# A minibinder for the glycine cleavage system H protein

The binder covered an exposed strand edge, the start of a helix and several neighboring loops on the lipoyl-binding domain of the glycine cleavage system H protein from Salmonella arizonae. All structures and binding effects described here came from computation rather than measurement.

Target sequence: TYTVGITEHAQELLGDMVFVDLPEVGATVSAGDDCAVAESVKAASDIYAPVSGEIVAVNDALSDSPELVNSEPYADGWIFKIK

Starting binder, 63 residues: PSRARIREAERVGRDAERAYRAAGFDFRYRVEERSPRMVVVDGVAARPGRPGPPSMWRVTFED

Here is the predicted structure of the unmutated complex.
Amino acid sequence: TYTVGITEHAQELLGDMVFVDLPEVGATVSAGDDCAVAESVKAASDIYAPVSGEIVAVNDALSDSPELVNSEPYADGWIFKIK
Amino acid sequence: PSRARIREAERVGRDAERAYRAAGFDFRYRVEERSPRMVVVDGVAARPGRPGPPSMWRVTFED
């Protein structure tokens, strides 16, 4: 199982996060497929699947607290998990 | 991190490189040991001709 987020550099370039479009749990993806979108006050960045597999978890906390992507991109700001 | 974990991370990076390039992305990755217990793969993907910032993701592996 792989935990996927955006990098610290990406969140710096994007600025304050206002919305994260999460994938659907149970979806099958191929590496490079559109998977999620991080939308900031300045821009939107596509998050593509890093591997082929099945989405097994999404971080529902980002629905209420998208700023976690900025403050804790490698901890509570994770976005989805693929197996 | 163990040698097996590092090899897994490098395999993920090489497989992603192959897949993303076949799909038409400019793609590069870096495997980084973040701590004695954690290795990550950072990918940077952009489609030629698409405006905006590249996609920059991290996959985390922990022992």

The binder's third strand paired with the target's edge, joining the backbones of M56, R58 and T60 to target T7, G5 and T3. Binder W57, V59 and F61, together with V12 from the helix, covered target Y2 and P50. Farther along, binder Y20 and F25 lay against target G32 and Y48, and binder R50 formed a salt bridge with target D46. This design was the first baseline.

## M56L, R58Q and T60I

These three mutations in the third strand were predicted to improve binding, and the variant became the baseline. Backbone pairing survived at all three positions. Unlike the arginine, Q58 hydrogen-bonded to the backbone of target I6 and P73, while I60 added packing against target T3 and Y74. L56 still touched target A10 but lost H9, and the binder's R50 salt bridge disappeared. The new contacts plausibly outweighed these losses, although no mutation was tested alone.

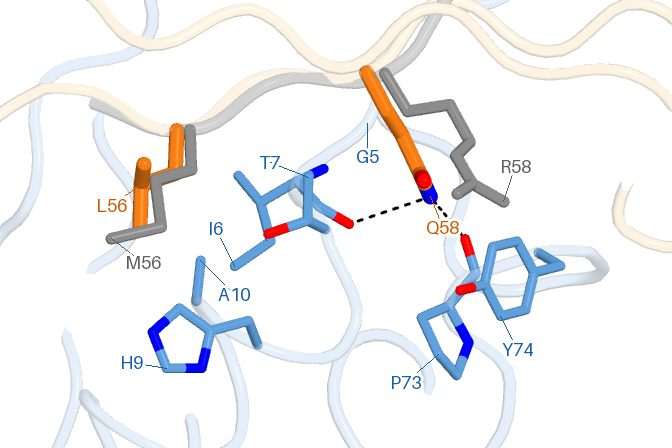
R58Q and M56L near target I6, T7, A10 and P73, with old side chains in gray, new ones in orange and target residues in blue. Here and below, any dashes link polar atoms that lie close in one sampled model; the text goes by what most predictions agree on, which may be fewer bonds.

## V12Y, D42L and I60T

This variant was predicted to impair binding severely and was discarded. In the helix, Y12 gained a hydrogen bond to the backbone of target P50, and in the second strand L42 reached target Y74. However, threonine at position 60 gave up the packing on target T3 and Y74, and binder Y20 lost packing on target A31 and A49. The added contacts apparently could not compensate.

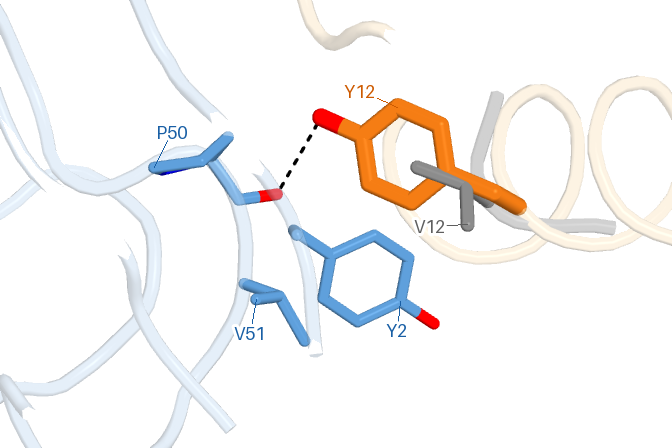
V12Y beside target Y2, P50 and V51.

## A45W, W57Q and F61I

Predicted binding was greatly impaired, so the baseline stood. W45 in the second strand still touched target Y48, and I61 still touched target Y2. Q57 traded the tryptophan's packing on target P50 for contact with target Y48, including a hydrogen bond to its backbone. Aromatic rings pack well against proline, so that exchange may have been costly.

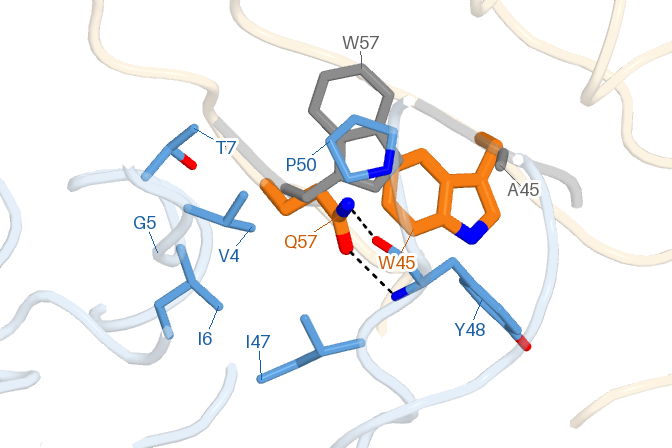
W57Q and A45W with target V4, I47, Y48 and P50.

## F25Y, L56A and W57Y

Together, these mutations were predicted to impair binding sharply, and none was kept. The loop residue Y25 retained target Y48 but lost G32, while Y57 stayed on target P50. A56 only grazed the surface and no longer paired with the backbone of target T7. A side chain can help hold its own backbone in place, and alanine was perhaps too small to do so.

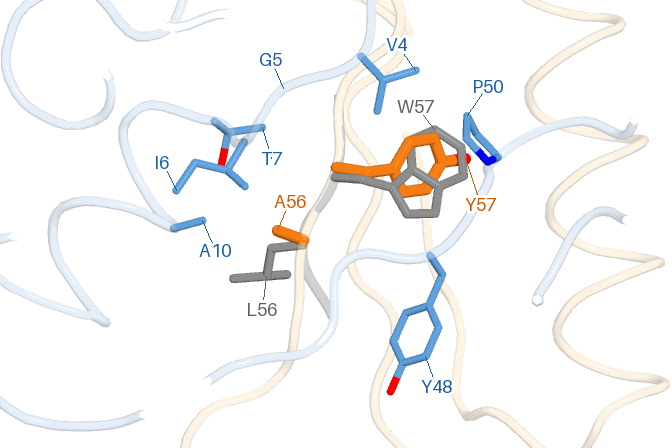
W57Y and L56A near target T7, A10 and P50.

## V12K, W57V and F61V

This combination was predicted to impair binding and was set aside. K12 remained against target Y2 and added a hydrogen bond to the backbone of target T1. The valines did not replace the aromatic contacts: V57 lost target P50, and V61 lost target Y2. Thinner coverage of this nonpolar patch was a likely cost, even though binder R50 gained salt bridges to target D34 and D46.

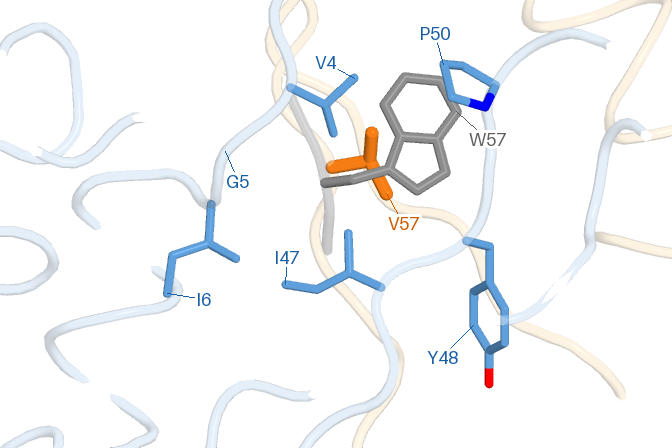
W57V beside target V4, G5, Y48 and P50.

## A16V, R47Y and I60G

The prediction was for severely impaired binding, and the baseline was retained. The variant could not be placed reliably on the target, so its contacts were unknown. Beforehand, A16 in the helix had only brushed target P50, and R47 in a loop had only brushed target G32. Glycine removed the side chain that had packed on target T3 and Y74 and may also have loosened the strand.

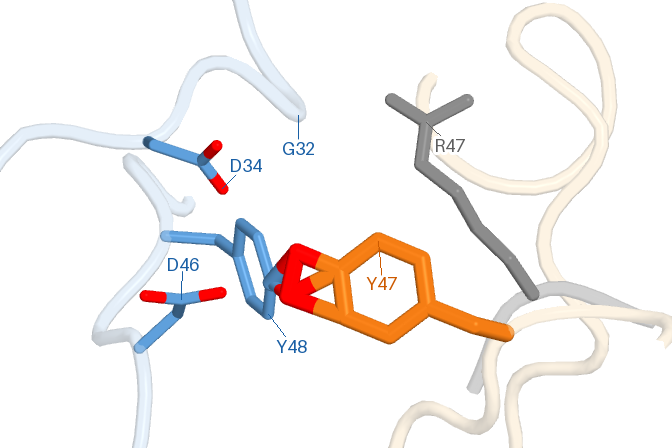
R47Y near target G32, D34, D46 and Y48.

## R5L, L56N and W57F

These mutations were predicted to impair binding greatly and were dropped. Helix position 5 had no lasting target contact with either side chain, and F57 preserved contact with target P50. N56 touched target A10 but lost the backbone hydrogen bond to target T7. As with alanine, the end of the paired strand seemed less secure.

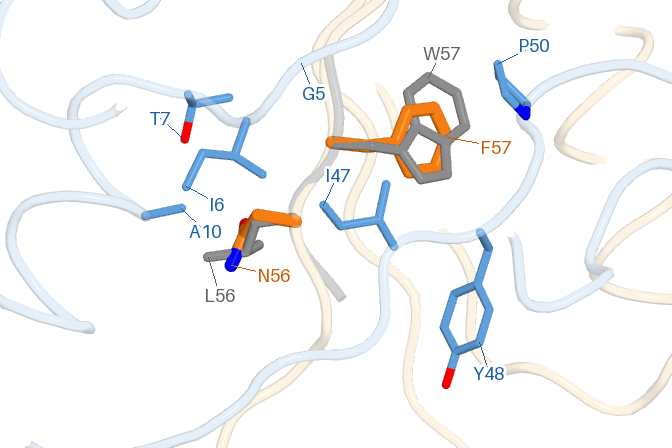
W57F and L56N with target T7, A10 and P50.

## F25Q, V59Y and I60H

A large impairment of binding was predicted, leaving the baseline in place. No dependable model of the complex emerged to explain it. In the baseline, F25 had covered target G32 and Y48, V59 target Y2 and P50, and I60 target T3 and Y74. All three replacements brought polar groups into packing sites, and tyrosine may have been too bulky for the valine's place.

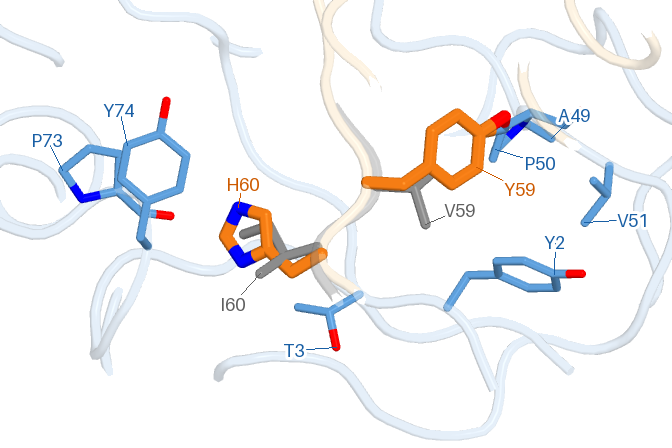
V59Y and I60H near target Y2, T3, P50 and Y74.

## F25M, A45I and Q58M

This variant was predicted to impair binding heavily and was not adopted. M58 packed on the same target residues as glutamine, but its nonpolar side chain lost the hydrogen bonds to the backbone of target I6 and P73. M25 and I45 both touched target Y48, although M25 lost target G32. Binder Y20 also lost packing on target A31, A49 and P50, so the cost could have arisen in either region.

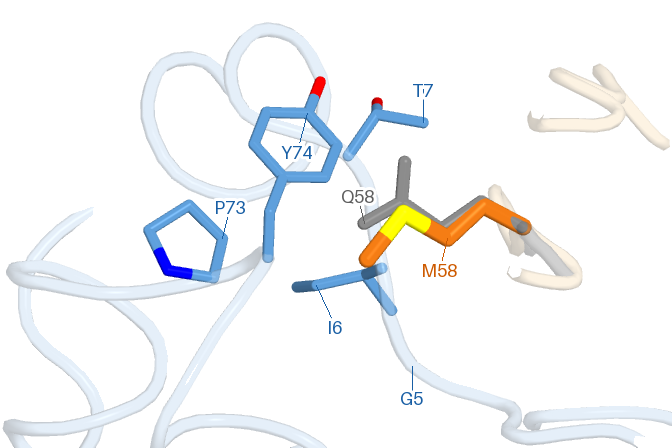
Q58M beside target G5, I6, T7, P73 and Y74.

## R14E, D42Y and L56Q

Binding was predicted to improve, and all three mutations entered the baseline. Y42 kept the aspartate's contact with target T7 and added packing and a hydrogen bond with target Y74. Q56 preserved the strand pairing and added hydrogen bonds to target T7 and H9, perhaps because it reached farther than asparagine. Helix position 14 made no stable target contact before or after, so contacts could not explain any contribution from E14.

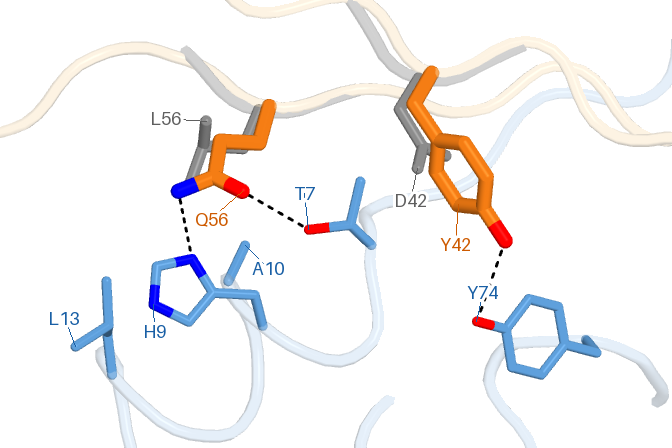
L56Q and D42Y with target T7, H9, A10 and Y74.

## R34K, Q56N and W57F

Although chemically conservative, these mutations were predicted to impair binding severely and were rejected. K34 in the first strand stayed against target Y74 and hydrogen-bonded to it, and F57 stayed on target P50. N56 lost all of the glutamine's hydrogen bonds to the target, including the backbone pairing with T7. Because N56 and F57 again appeared together, their effects could not be separated.

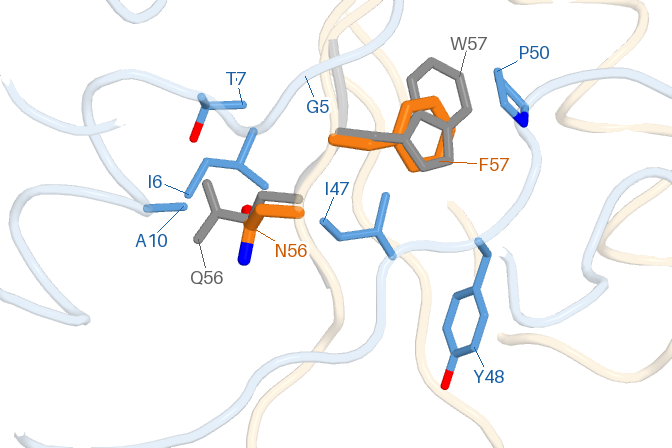
Q56N and W57F near target T7, A10, Y48 and P50.

## V12F, Y42E and Q56L

This set was predicted to improve binding and became the baseline. Where valine had touched only target Y2, F12 spanned target Y2, P50 and V51. E42 gave up target Y74, and L56 lost the side-chain hydrogen bonds while keeping its backbone pairing. Broader nonpolar packing was one possible reason for the gain, but the variant did not isolate it.

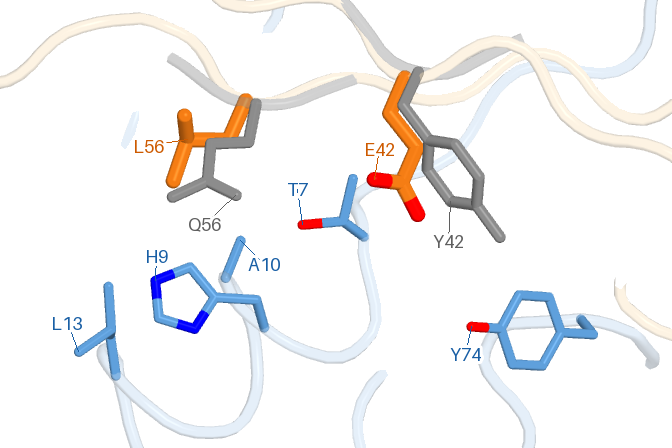
Q56L and Y42E beside target T7, H9, A10 and Y74.

## Q58Y, I60E and F61I

The prediction was that these mutations probably impaired binding, so they were left out. Y58 packed broadly and kept the hydrogen bond to the backbone of target P73, but lost the one to I6. E60 remained paired with target T3 but no longer packed on it or on target Y74, which suggested that a charged side chain suited this site poorly. I61 kept contact with target Y2.

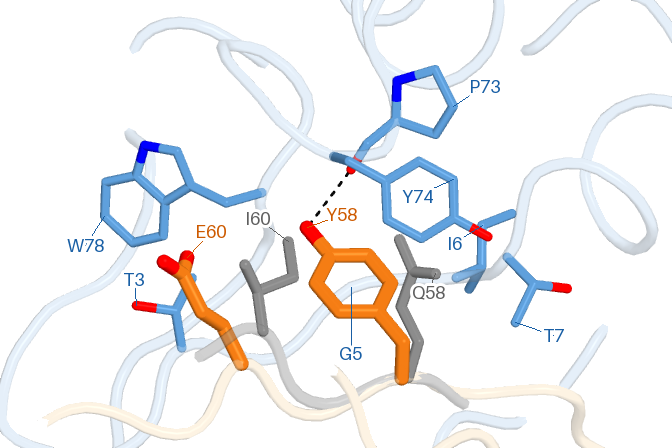
Q58Y and I60E with target T3, I6, P73 and Y74.

## F12V, E42D and L56Q

Predicted binding was essentially unchanged, and the baseline kept F12, E42 and L56. V12 lost target P50 and V51, D42 still touched target T7, and Q56 regained its hydrogen bonds to target T7 and H9. Polar contacts at one site may have balanced lost packing at another. Evidently, neither position 12 nor position 42 had to be aromatic.

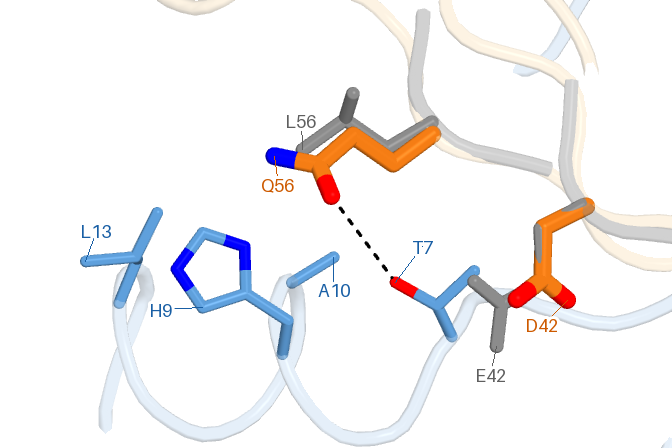
L56Q and E42D near target T7, H9, A10 and L13.

## A16M, P54S and Q58E

These mutations were predicted to impair binding greatly and were not carried forward. The modelled complex was too uncertain to supply contacts. A16 and the loop residue P54 had only skimmed target P50 and S45, respectively. Methionine may have crowded the alanine's site, and glutamate, unlike glutamine, could not ordinarily donate a hydrogen bond to a backbone carbonyl.

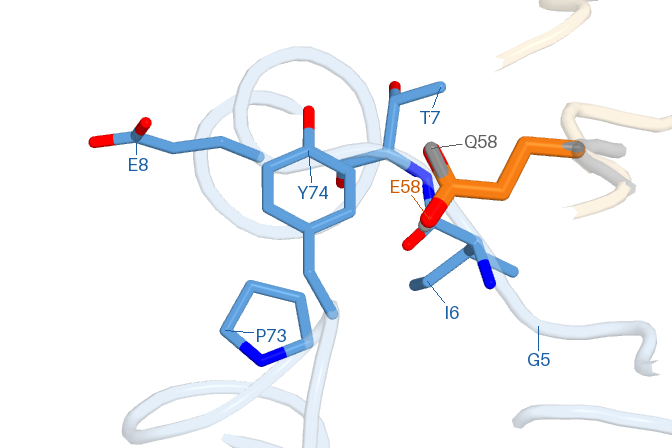
Q58E beside target I6, T7, E8, P73 and Y74.

## R28E, L56Q and Q58R

Impaired binding was predicted for this variant, and the baseline held. Position 28 in the first strand still made no persistent target contact, and Q56 added a hydrogen bond to target T7. R58 hydrogen-bonded to target Y74 and the backbone of I6, but lacked the glutamine's bond to target P73. Since Q56 had been tolerated before, suspicion fell on R58 or the charge reversal at position 28.

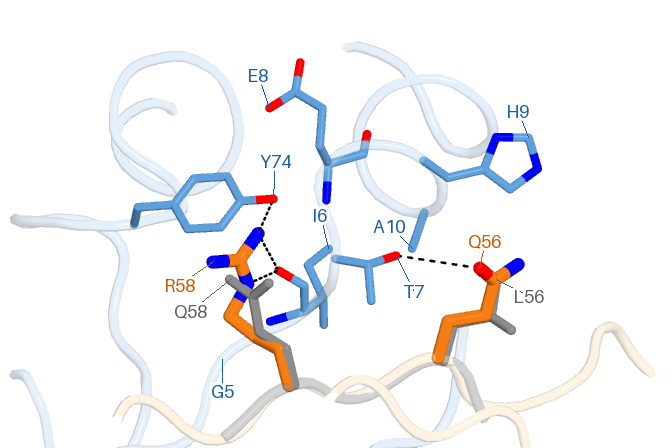
Q58R and L56Q with target I6, T7, A10 and Y74.

## W57R, V59W and F61L

This variant was predicted to impair binding severely and was discarded. It yielded no trustworthy binding geometry, so the cause remained uncertain. The three original side chains had formed the strand face covering target Y2 and P50. Adding a charge at position 57 and much more bulk at position 59 could have disrupted that fit.

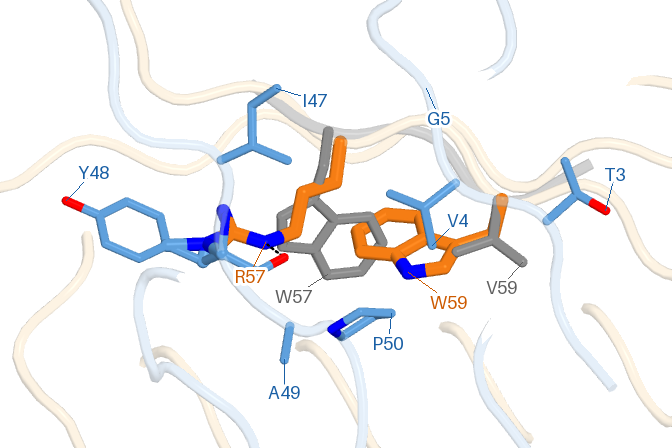
W57R and V59W near target V4, Y48, A49 and P50.

## The resulting design

The best design came from the V12F, Y42E and Q56L variant. Relative to the start it carried V12F, R14E, D42E, M56L, R58Q and T60I, which together were predicted to improve binding greatly, and its interface was modelled with confidence.

Final binder: PSRARIREAERFGEDAERAYRAAGFDFRYRVEERSPRMVVVEGVAARPGRPGPPSLWQVIFED

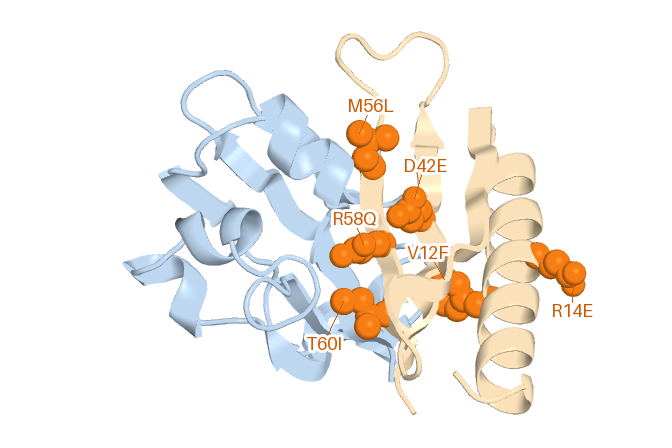
The whole final complex, with the target in pale blue, the binder in pale orange and side chains that differ from the start as orange spheres.

## What the target wanted from a binder

The predictions favored a strand paired with target T7, G5 and T3 through binder positions 56, 58 and 60. Leucine or glutamine suited position 56. Glutamine was favored at 58, where it bonded to the backbone of both target I6 and P73, and isoleucine at 60, where it packed on target T3 and Y74.

They also favored nonpolar cover for target Y2 and P50, supplied by binder W57, V59 and F61 with phenylalanine or valine at 12. Binder Y20, which was never mutated, and F25 provided aromatic packing around target G32 and Y48. Binder position 42 accepted acidic side chains or tyrosine, and extra salt bridges from binder R50 did not ensure better predicted binding.

Because mutations always came in groups, the warnings about individual binder positions remained inferences. The predictions disfavored variants with alanine or asparagine at 56, larger residues at 16, 45 or 59, glycine or polar residues at 60, or replacements for F25, W57, Q58 or F61. Overall, they favored keeping the strand pairing and its surrounding nonpolar packing intact.